Designing a nanobody against a bacterial ASCH domain-containing protein

The target was a bacterial ASCH domain-containing protein, possibly one domain of a longer chain. The binding site covered a patch of strands and nearby loops, together with the N-terminus and the C-terminal tail. The binder was a 114-residue nanobody (VHH). All structures and binding outcomes here were computed, not measured.

Target sequence: MKALSIKQPWATLIANGIKTLEVRSWKVNYRGPLVIVSSKQPNRIALEEHGLENAPNGVTIALVDLFNVREGRRQDKKAALVDPTGKYVWEMRMIQKLPAVPVKGRLGFYDLPVGVARKCGLTSGA

Starting nanobody: QVQLVESGGGLVQAEGSLRLSCLVSGDGLRLLFVGWYRQAPGKQREFVARILGESYTEYADSVRGRFTISKDNSKKTLYLQMGSLQPEDTAVYYCRLQLVGDYWGQGTQVTVSS

Here is the predicted structure of the unmutated complex.
């Protein structure tokens, strides 16, 4: 199970369907299920601007489908909520919100611990 | 140990129907990113249909309206109902589970005669 750490409020805005493009200076070949994890450190200015001061940090937020990664364009600003020109946009489809499960600090793109996936209800059984 | 076992393949005449099943065995598996793929002789494996999450479905254009994907979570079984089959649907059909890991079945042969 792959995960991506994203600073708040952007992680919550993805879960709410407001943000459908994540912006990174790097790309991956991976496509498929992706767990969005909120970073420990939020973007405080953006939290206030979006009225999301209570958005949780360091926890699982949403399960998405990562279906494309491409070069960002100026017209992507509305879906990305930032100008992604000169960077990559990760195109995501919101699948379901996840319960908030703490994730030990990891940056970027990584394998989600199996115990976290279980606590999120992404595995069957006990 | 995770196993995906397809069944229901066989020989069928054009315009016929088949129902494929994929039984998923193993602990800790949910049917949240599940699908069917196929590989015809001399071609690359191609997407057929998938279910994302609880009920979101996608179909390849070549099968839309003819094939129906479904699942039974209690039986841990993925299905593909194939109708109006044509010779170009002849392929080995694979089920896939992609959530906590990326798992493929061994495939089931579907042969559609004219």
């Amino acid at each position: 199970m792959k995960a991506l750490s994203i600073k708040q409020p952007w992680a919550t805005l993805i879960a709410n369907g407001i943000k459908t493009l994540e912006v990174r200076s790097w790309k991956v070949n991976y496509r498929g299920p992706l767990v969005i994890v909120s970073s420990k450190q939020p973007n405080r200015i953006a939290l206030e601007e979006h009225g999301l001061e209570n958005a949780p940090n360091g926890v699982t937020i949403a399960l998405v489908d990562l279906f494309n990664v491409r070069e960002g364009r100026r017209q992507d600003k509305k879906a990305a909520l930032v100008d992604p020109t000169g960077k990559y946009v990760w195109e995501m489809r919101m699948i379901q919100k996840l319960p908030a499960v703490p994730v030990k600090g990891r940056l970027g793109f990584y394998d989600l611990p199996v115990g976290v996936a279980r606590k999120c209800g992404l595995t069957s059984g006990a | 140990q995770v196993q995906l076992v397809e069944s229901g393949g066989g020989l069928v005449q054009a315009e016929g129907s088949l129902r494929l099943s994929c039984l998923v065995s193993g602990d800790g598996l949910r049917l949240l990113f599940v699908g069917w793929y196929r590989q015809a002789p001399g071609k690359q494996r191609e997407f057929v249909a998938r279910i994302l999450g609880e009920s979101y479905t996608e179909y390849a254009d070549s099968v839309r309206g003819r094939f129906t994907i479904s699942k039974d979570n209690s039986k841990k079984t993925l299905y593909l109902q194939m109708g109006s089959l044509q010779p170009e649907d002849t392929a080995v059909y694979y089920c896939r589970l992609q959530l906590v890991g990326d798992y493929w079945g061994q495939g089931t042969q579907v042969t559609v005669s004219s």

Numbering is sequential along each chain and follows no antibody scheme. In the starting model, the binder's F33 and L52 lay against the strands, around target D65 and I95. Binder R50 formed a salt bridge with target D65, and binder E58 formed one with target R93. CDR1 residues 28 to 30 ran beside the target's tail, G121 to S124, while CDR3 reached target M1 and P33. Each round made one mutation in the current lead, the best design up to that point.

1. Predicted affinity for the V100S variant stayed about the same. In CDR3, V100 had made a backbone hydrogen bond with target M1 and rested against target T123, whereas serine only grazed M1. The contacts did not explain why that loss cost so little. The starting design remained the current lead.

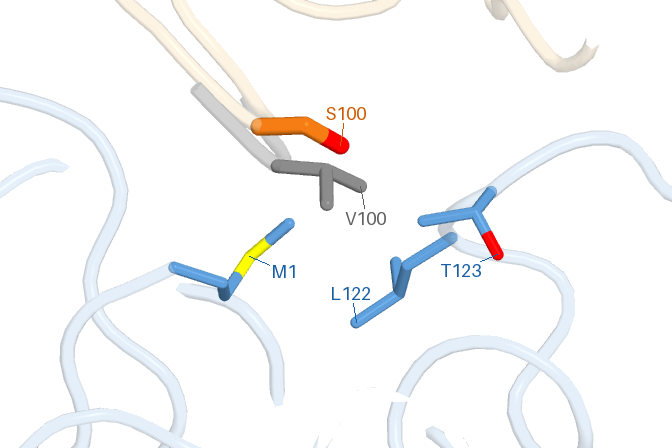
V100S is shown with target M1, L122 and T123, with the old side chain in gray, the new one in orange and target residues in blue. Here and below, any dashes link polar atoms that lie close in one sampled model; the text goes by what most predictions agree on, which may be fewer bonds.

2. Taken alone, L99F was predicted to bind less tightly than the current lead. This CDR3 leucine had sat against target M1 and P33, and the phenylalanine variant could not be placed with confidence. Both side chains are hydrophobic, so the trouble may have been the size and rigidity of the ring. Leucine stayed.

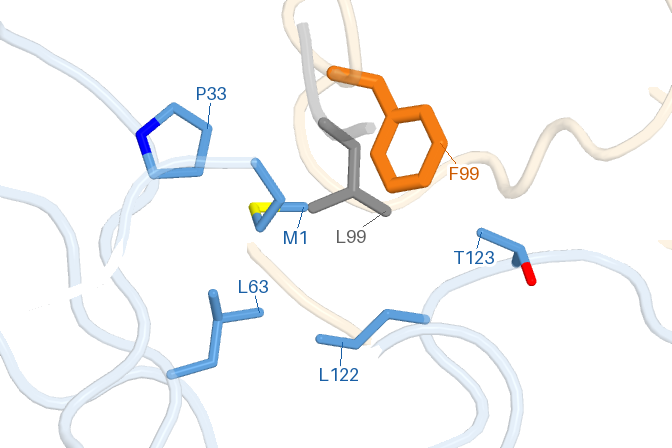
L99F is shown among target M1, P33, L63, L122 and T123.

3. After F33E, the binder showed a large loss in computed affinity. F33, in CDR1, had covered target P33, L63, D65 and I95, and the glutamate variant had no reliable pose. Setting a carboxylate on a mostly nonpolar patch, next to an aspartate, probably added a desolvation cost and charge repulsion to the loss of the ring. The mutation was dropped.

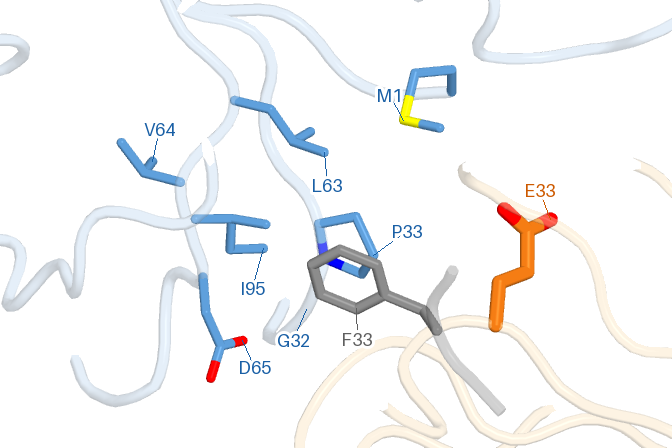
F33E is shown with target residues including P33, L63, D65 and I95.

4. In the model, L29D made the binder stickier toward the target. The backbone of L29, in CDR1, had hydrogen-bonded to target S124, whereas aspartate only brushed target L122 and T123. The gains appeared on either side: binder G28 added a hydrogen bond to S124, and binder R30 formed a backbone-to-backbone bond with L122. A small polar residue may have let the loop settle more closely along the target's tail. This variant became the current lead.

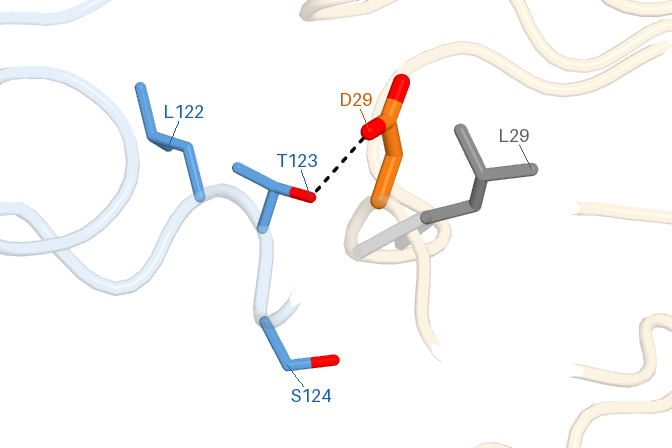
L29D is shown beside target L122, T123 and S124.

5. With L52F in place, the binder fell far behind the current lead in predicted binding. L52, in CDR2, had leaned on target D65 and I95, both of which binder F33 also touched. No dependable pose emerged for the variant, but a second ring may have overcrowded that shared surface. L52 was kept.

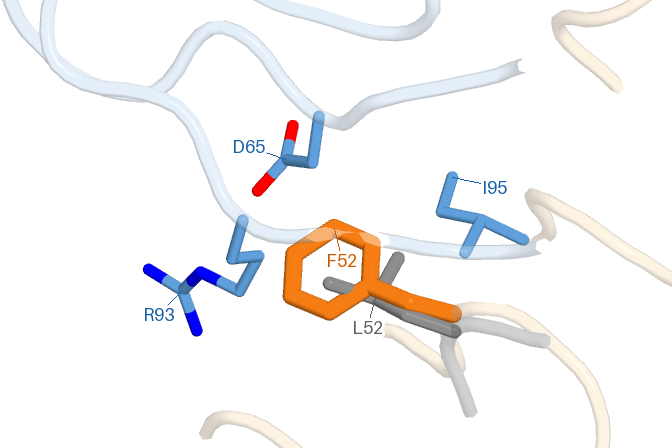
L52F is shown with target D65, R93 and I95.

6. The D29K mutant was expected to bind far less avidly than the current lead. Aspartate had made only light contact with target L122 and T123, yet with lysine the binding mode became uncertain. Those light contacts could hardly account for so large a drop. Perhaps the long, positive side chain disturbed the way CDR1 lay along the tail. D29 stayed.

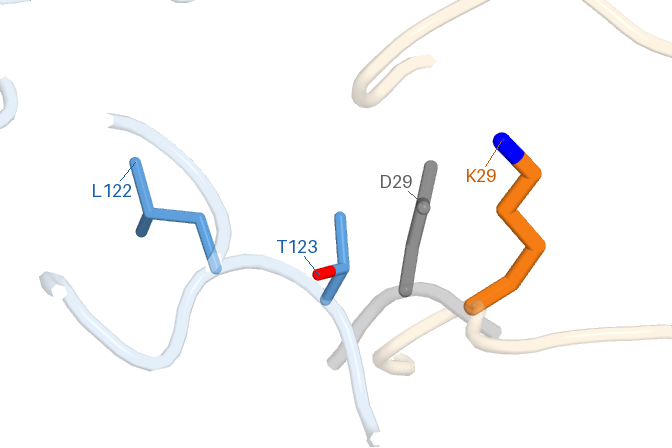
D29K is shown next to target L122 and T123.

7. Predicted affinity for the D29N variant was essentially unchanged. Asparagine skimmed target L122 and T123 just as aspartate had, although binder V100 lost its backbone hydrogen bond and packing with target M1. Since the neutral amide did about as well, a short polar side chain seemed to matter more here than a negative charge. The current lead kept D29.

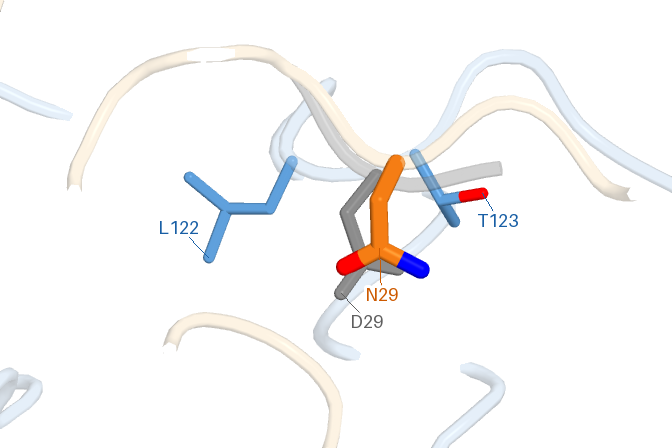
D29N is shown next to target L122 and T123.

8. On its own, D29W gave a binder modelled to hold the target less tightly than the current lead. The glancing contact moved from target L122 and T123 to T123 and S124. Binder G28 and R30 lost their backbone-to-backbone bonds with the tail, and binder L99 came away from target L63. The bulky indole probably pushed the loop out of register, and it was not carried forward.

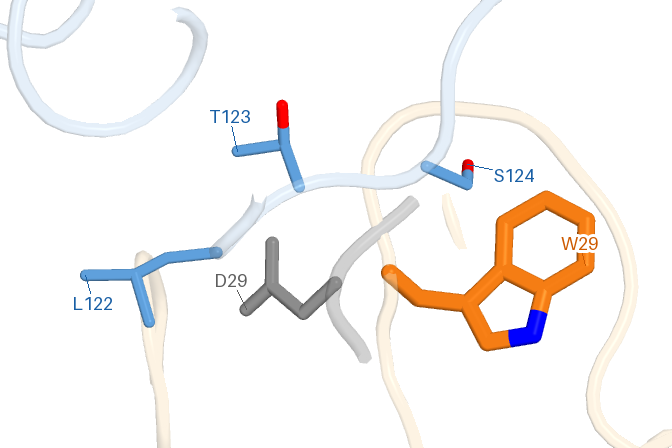
D29W is shown beside target L122, T123 and S124.

9. After L99V, computed affinity dropped steeply. In the current lead, L99 touched target M1, L63 and L122, bridging the N-terminus, a strand and the tail. The valine variant could not be positioned reliably. Valine is shorter and branches closer to the backbone, so it may have been unable to reach into this hydrophobic cluster. Leucine was retained.

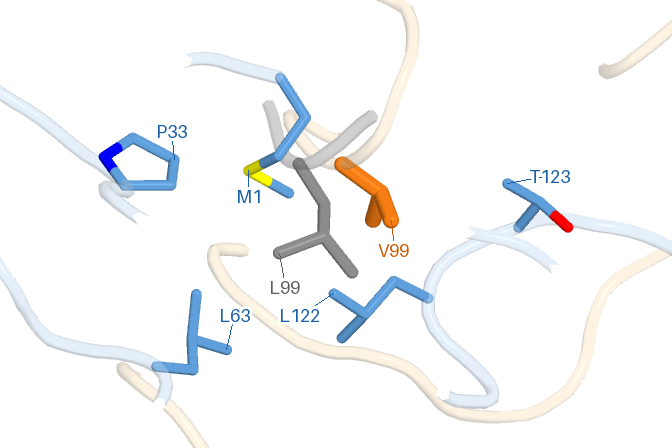
L99V is shown among target M1, P33, L63, L122 and T123.

10. R30F left the binder less sticky in the prediction. In CDR1, R30 had lain against target L122 and shared a backbone hydrogen bond with it. Phenylalanine spread over target G121, L122 and T123 but lacked that bond, and binder V100 no longer packed against target M1. Broader side-chain contact apparently did not make up for the lost backbone pairing, and the current lead stood.

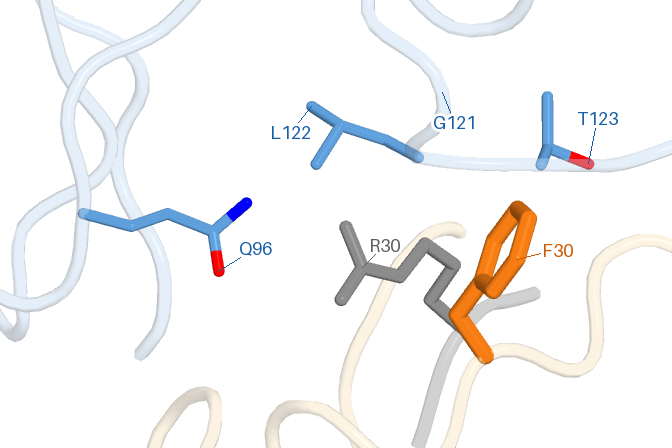
R30F is shown with target Q96, G121, L122 and T123.

11. With G28L in place, the binder was predicted to underperform the current lead by a wide margin. This CDR1 glycine had held target S124 through backbone hydrogen bonds, and the leucine variant found no convincing pose. Glycine allows close approaches and backbone angles that other residues disfavor, and either may have been needed here. G28 stayed.

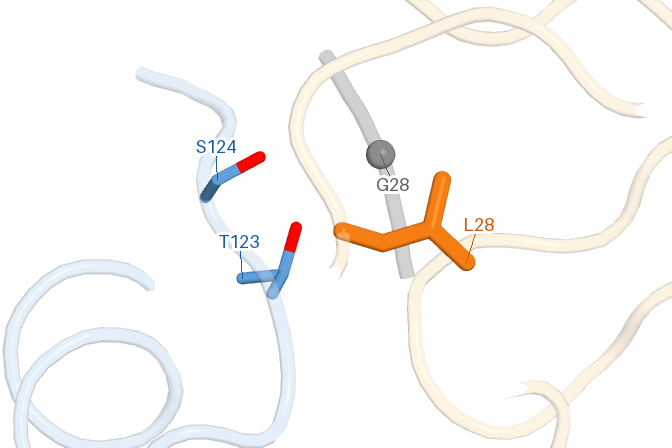
G28L, laid onto the earlier design's pose, is shown near target T123 and S124.

12. The F33I mutant was expected to bind much less avidly than the current lead. The ring had spanned target P33, L63, D65 and I95, and with isoleucine the placement was too uncertain to read contacts from. Hydrophobicity alone appeared insufficient, perhaps because a branched aliphatic group cannot supply the same broad, flat face. The mutation was set aside.

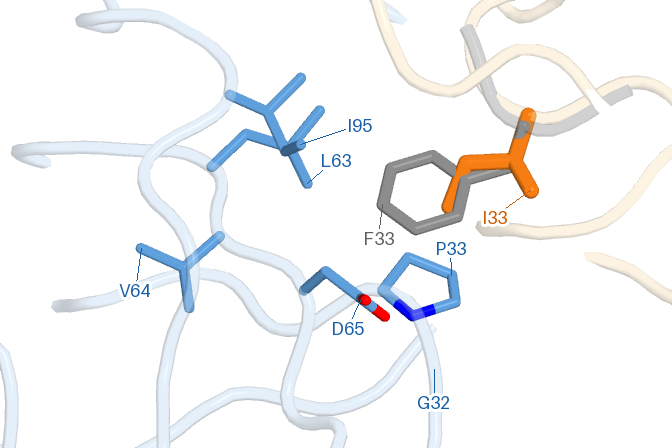
F33I, laid onto the earlier design's pose, is shown with target residues including P33, L63, D65 and I95.

13. After L99S, the binder lost predicted affinity relative to the current lead. Serine gave up leucine's packing with target M1, L63 and L122, keeping only a faint touch on M1. In CDR1, G28 and R30 also lost their backbone bonds to target S124 and L122, which suggested that L99 helped hold the tail in position. The contacts did not show why serine cost less than valine. L99 was kept.

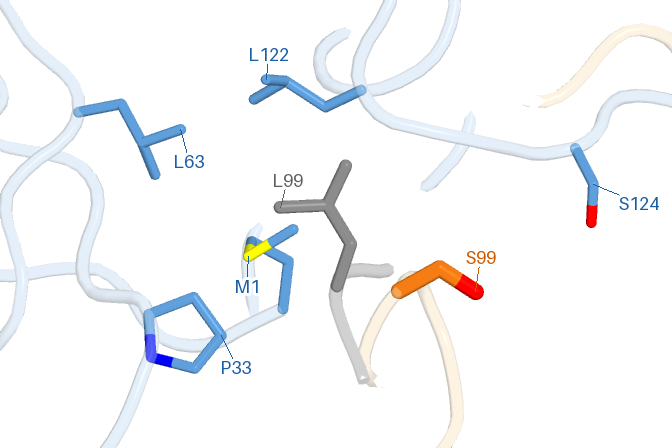
L99S is shown among target M1, P33, L63, L122 and S124.

14. F33A rendered the modelled binder far less sticky. No trustworthy pose was obtained, but a methyl group could hardly have covered target P33, L63, D65 and I95 as the ring had. Charged, branched and small replacements had now all cost heavily, pointing to the loss of the ring as the common cause. F33 remained.

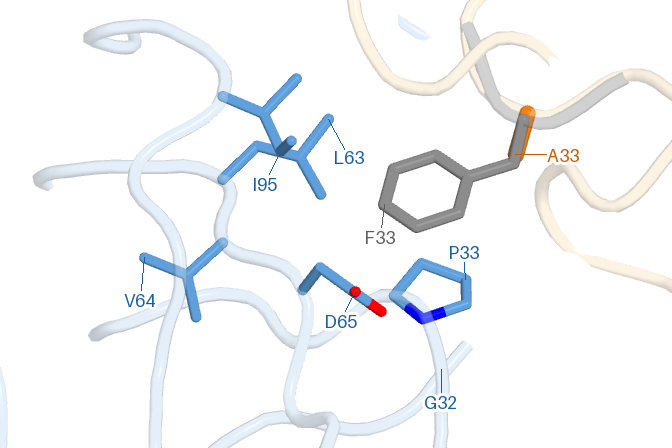
F33A, laid onto the earlier design's pose, is shown with target residues including P33, L63, D65 and I95.

15. With R30Q in place, the binder outperformed the current lead in computed binding. Glutamine kept both the backbone hydrogen bond and the packing that arginine had made with target L122, so its own contacts did not explain the gain. A shorter, neutral polar side chain may have been easier to accommodate beside a leucine, while preserving the pairing that phenylalanine had lost. L29D/R30Q became the current lead.

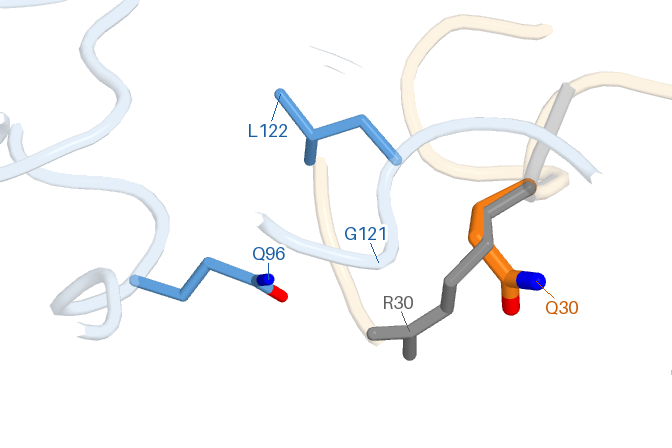
R30Q is shown with target Q96, G121 and L122.

16. The G53F mutant was predicted to bind far less avidly than the current lead. G53, in CDR2, had only just reached target I95, and the phenylalanine variant had no well-defined placement. There may have been no room for a ring, or the loop may have depended on glycine's flexibility to position the neighboring L52. Glycine was kept.

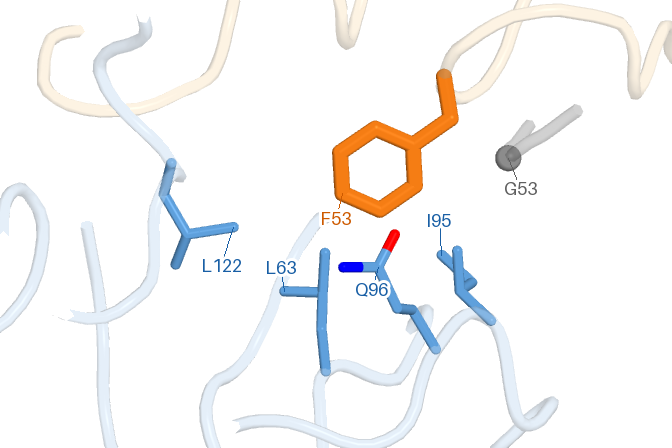
G53F is shown with target L63, I95, Q96 and L122.

17. Predicted affinity for the G53L variant fell sharply. Glycine's marginal contact with target I95 again gave way to an uncertain pose. An aliphatic side chain thus fared much like an aromatic one, suggesting a limit on bulk or backbone geometry, although no small replacement was tried. The current lead was unchanged.

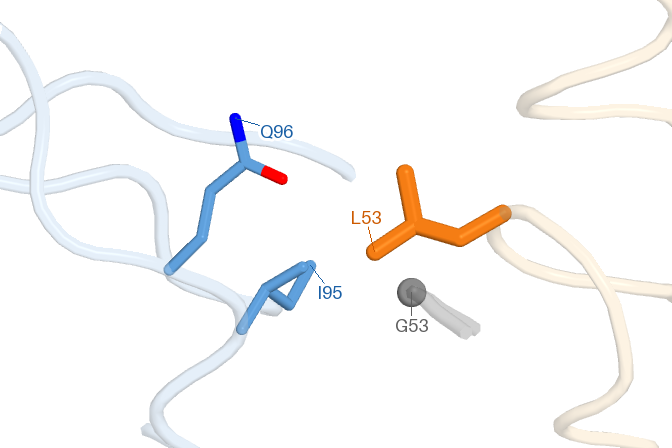
G53L is shown beside target I95 and Q96.

The best design overall was L29D/R30Q, from rounds 4 and 15, and it was predicted to bind far better than the starting nanobody. Its interface was modelled with confidence and included a hydrogen bond from binder D29 to target T123.

Final nanobody: QVQLVESGGGLVQAEGSLRLSCLVSGDGDQLLFVGWYRQAPGKQREFVARILGESYTEYADSVRGRFTISKDNSKKTLYLQMGSLQPEDTAVYYCRLQLVGDYWGQGTQVTVSS

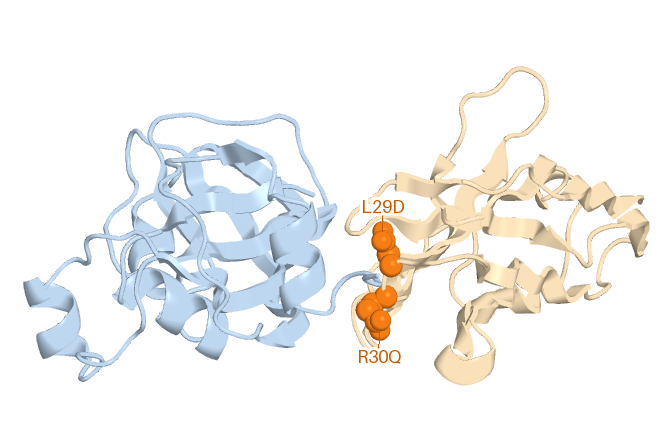
The final complex is shown with the target in pale blue, the binder in pale orange and the side chains from L29D/R30Q as orange spheres.

For this target, the predictions favored a binder that combined closely fitted hydrophobic packing with backbone pairing along the C-terminal tail. The packing came from the binder's F33 over target P33, L63, D65 and I95, its L52 against target D65 and I95, and its L99 among target M1, L63 and L122. Every replacement tried at these positions lowered predicted binding, even the hydrophobic ones, so shape seemed to count as much as polarity. The salt bridges from binder R50 and E58 to target D65 and R93 were still present at the end but were never tested.

Along the tail, the predictions favored glycine at binder position 28, a short polar residue such as aspartate or asparagine at 29, and glutamine at 30. Position 100 tolerated serine. They argued against removing the ring at 33, resizing the leucine at 99 or enlarging the one at 52, placing lysine or tryptophan at 29 or phenylalanine at 30, and putting bulky side chains in place of the glycines at 28 and 53.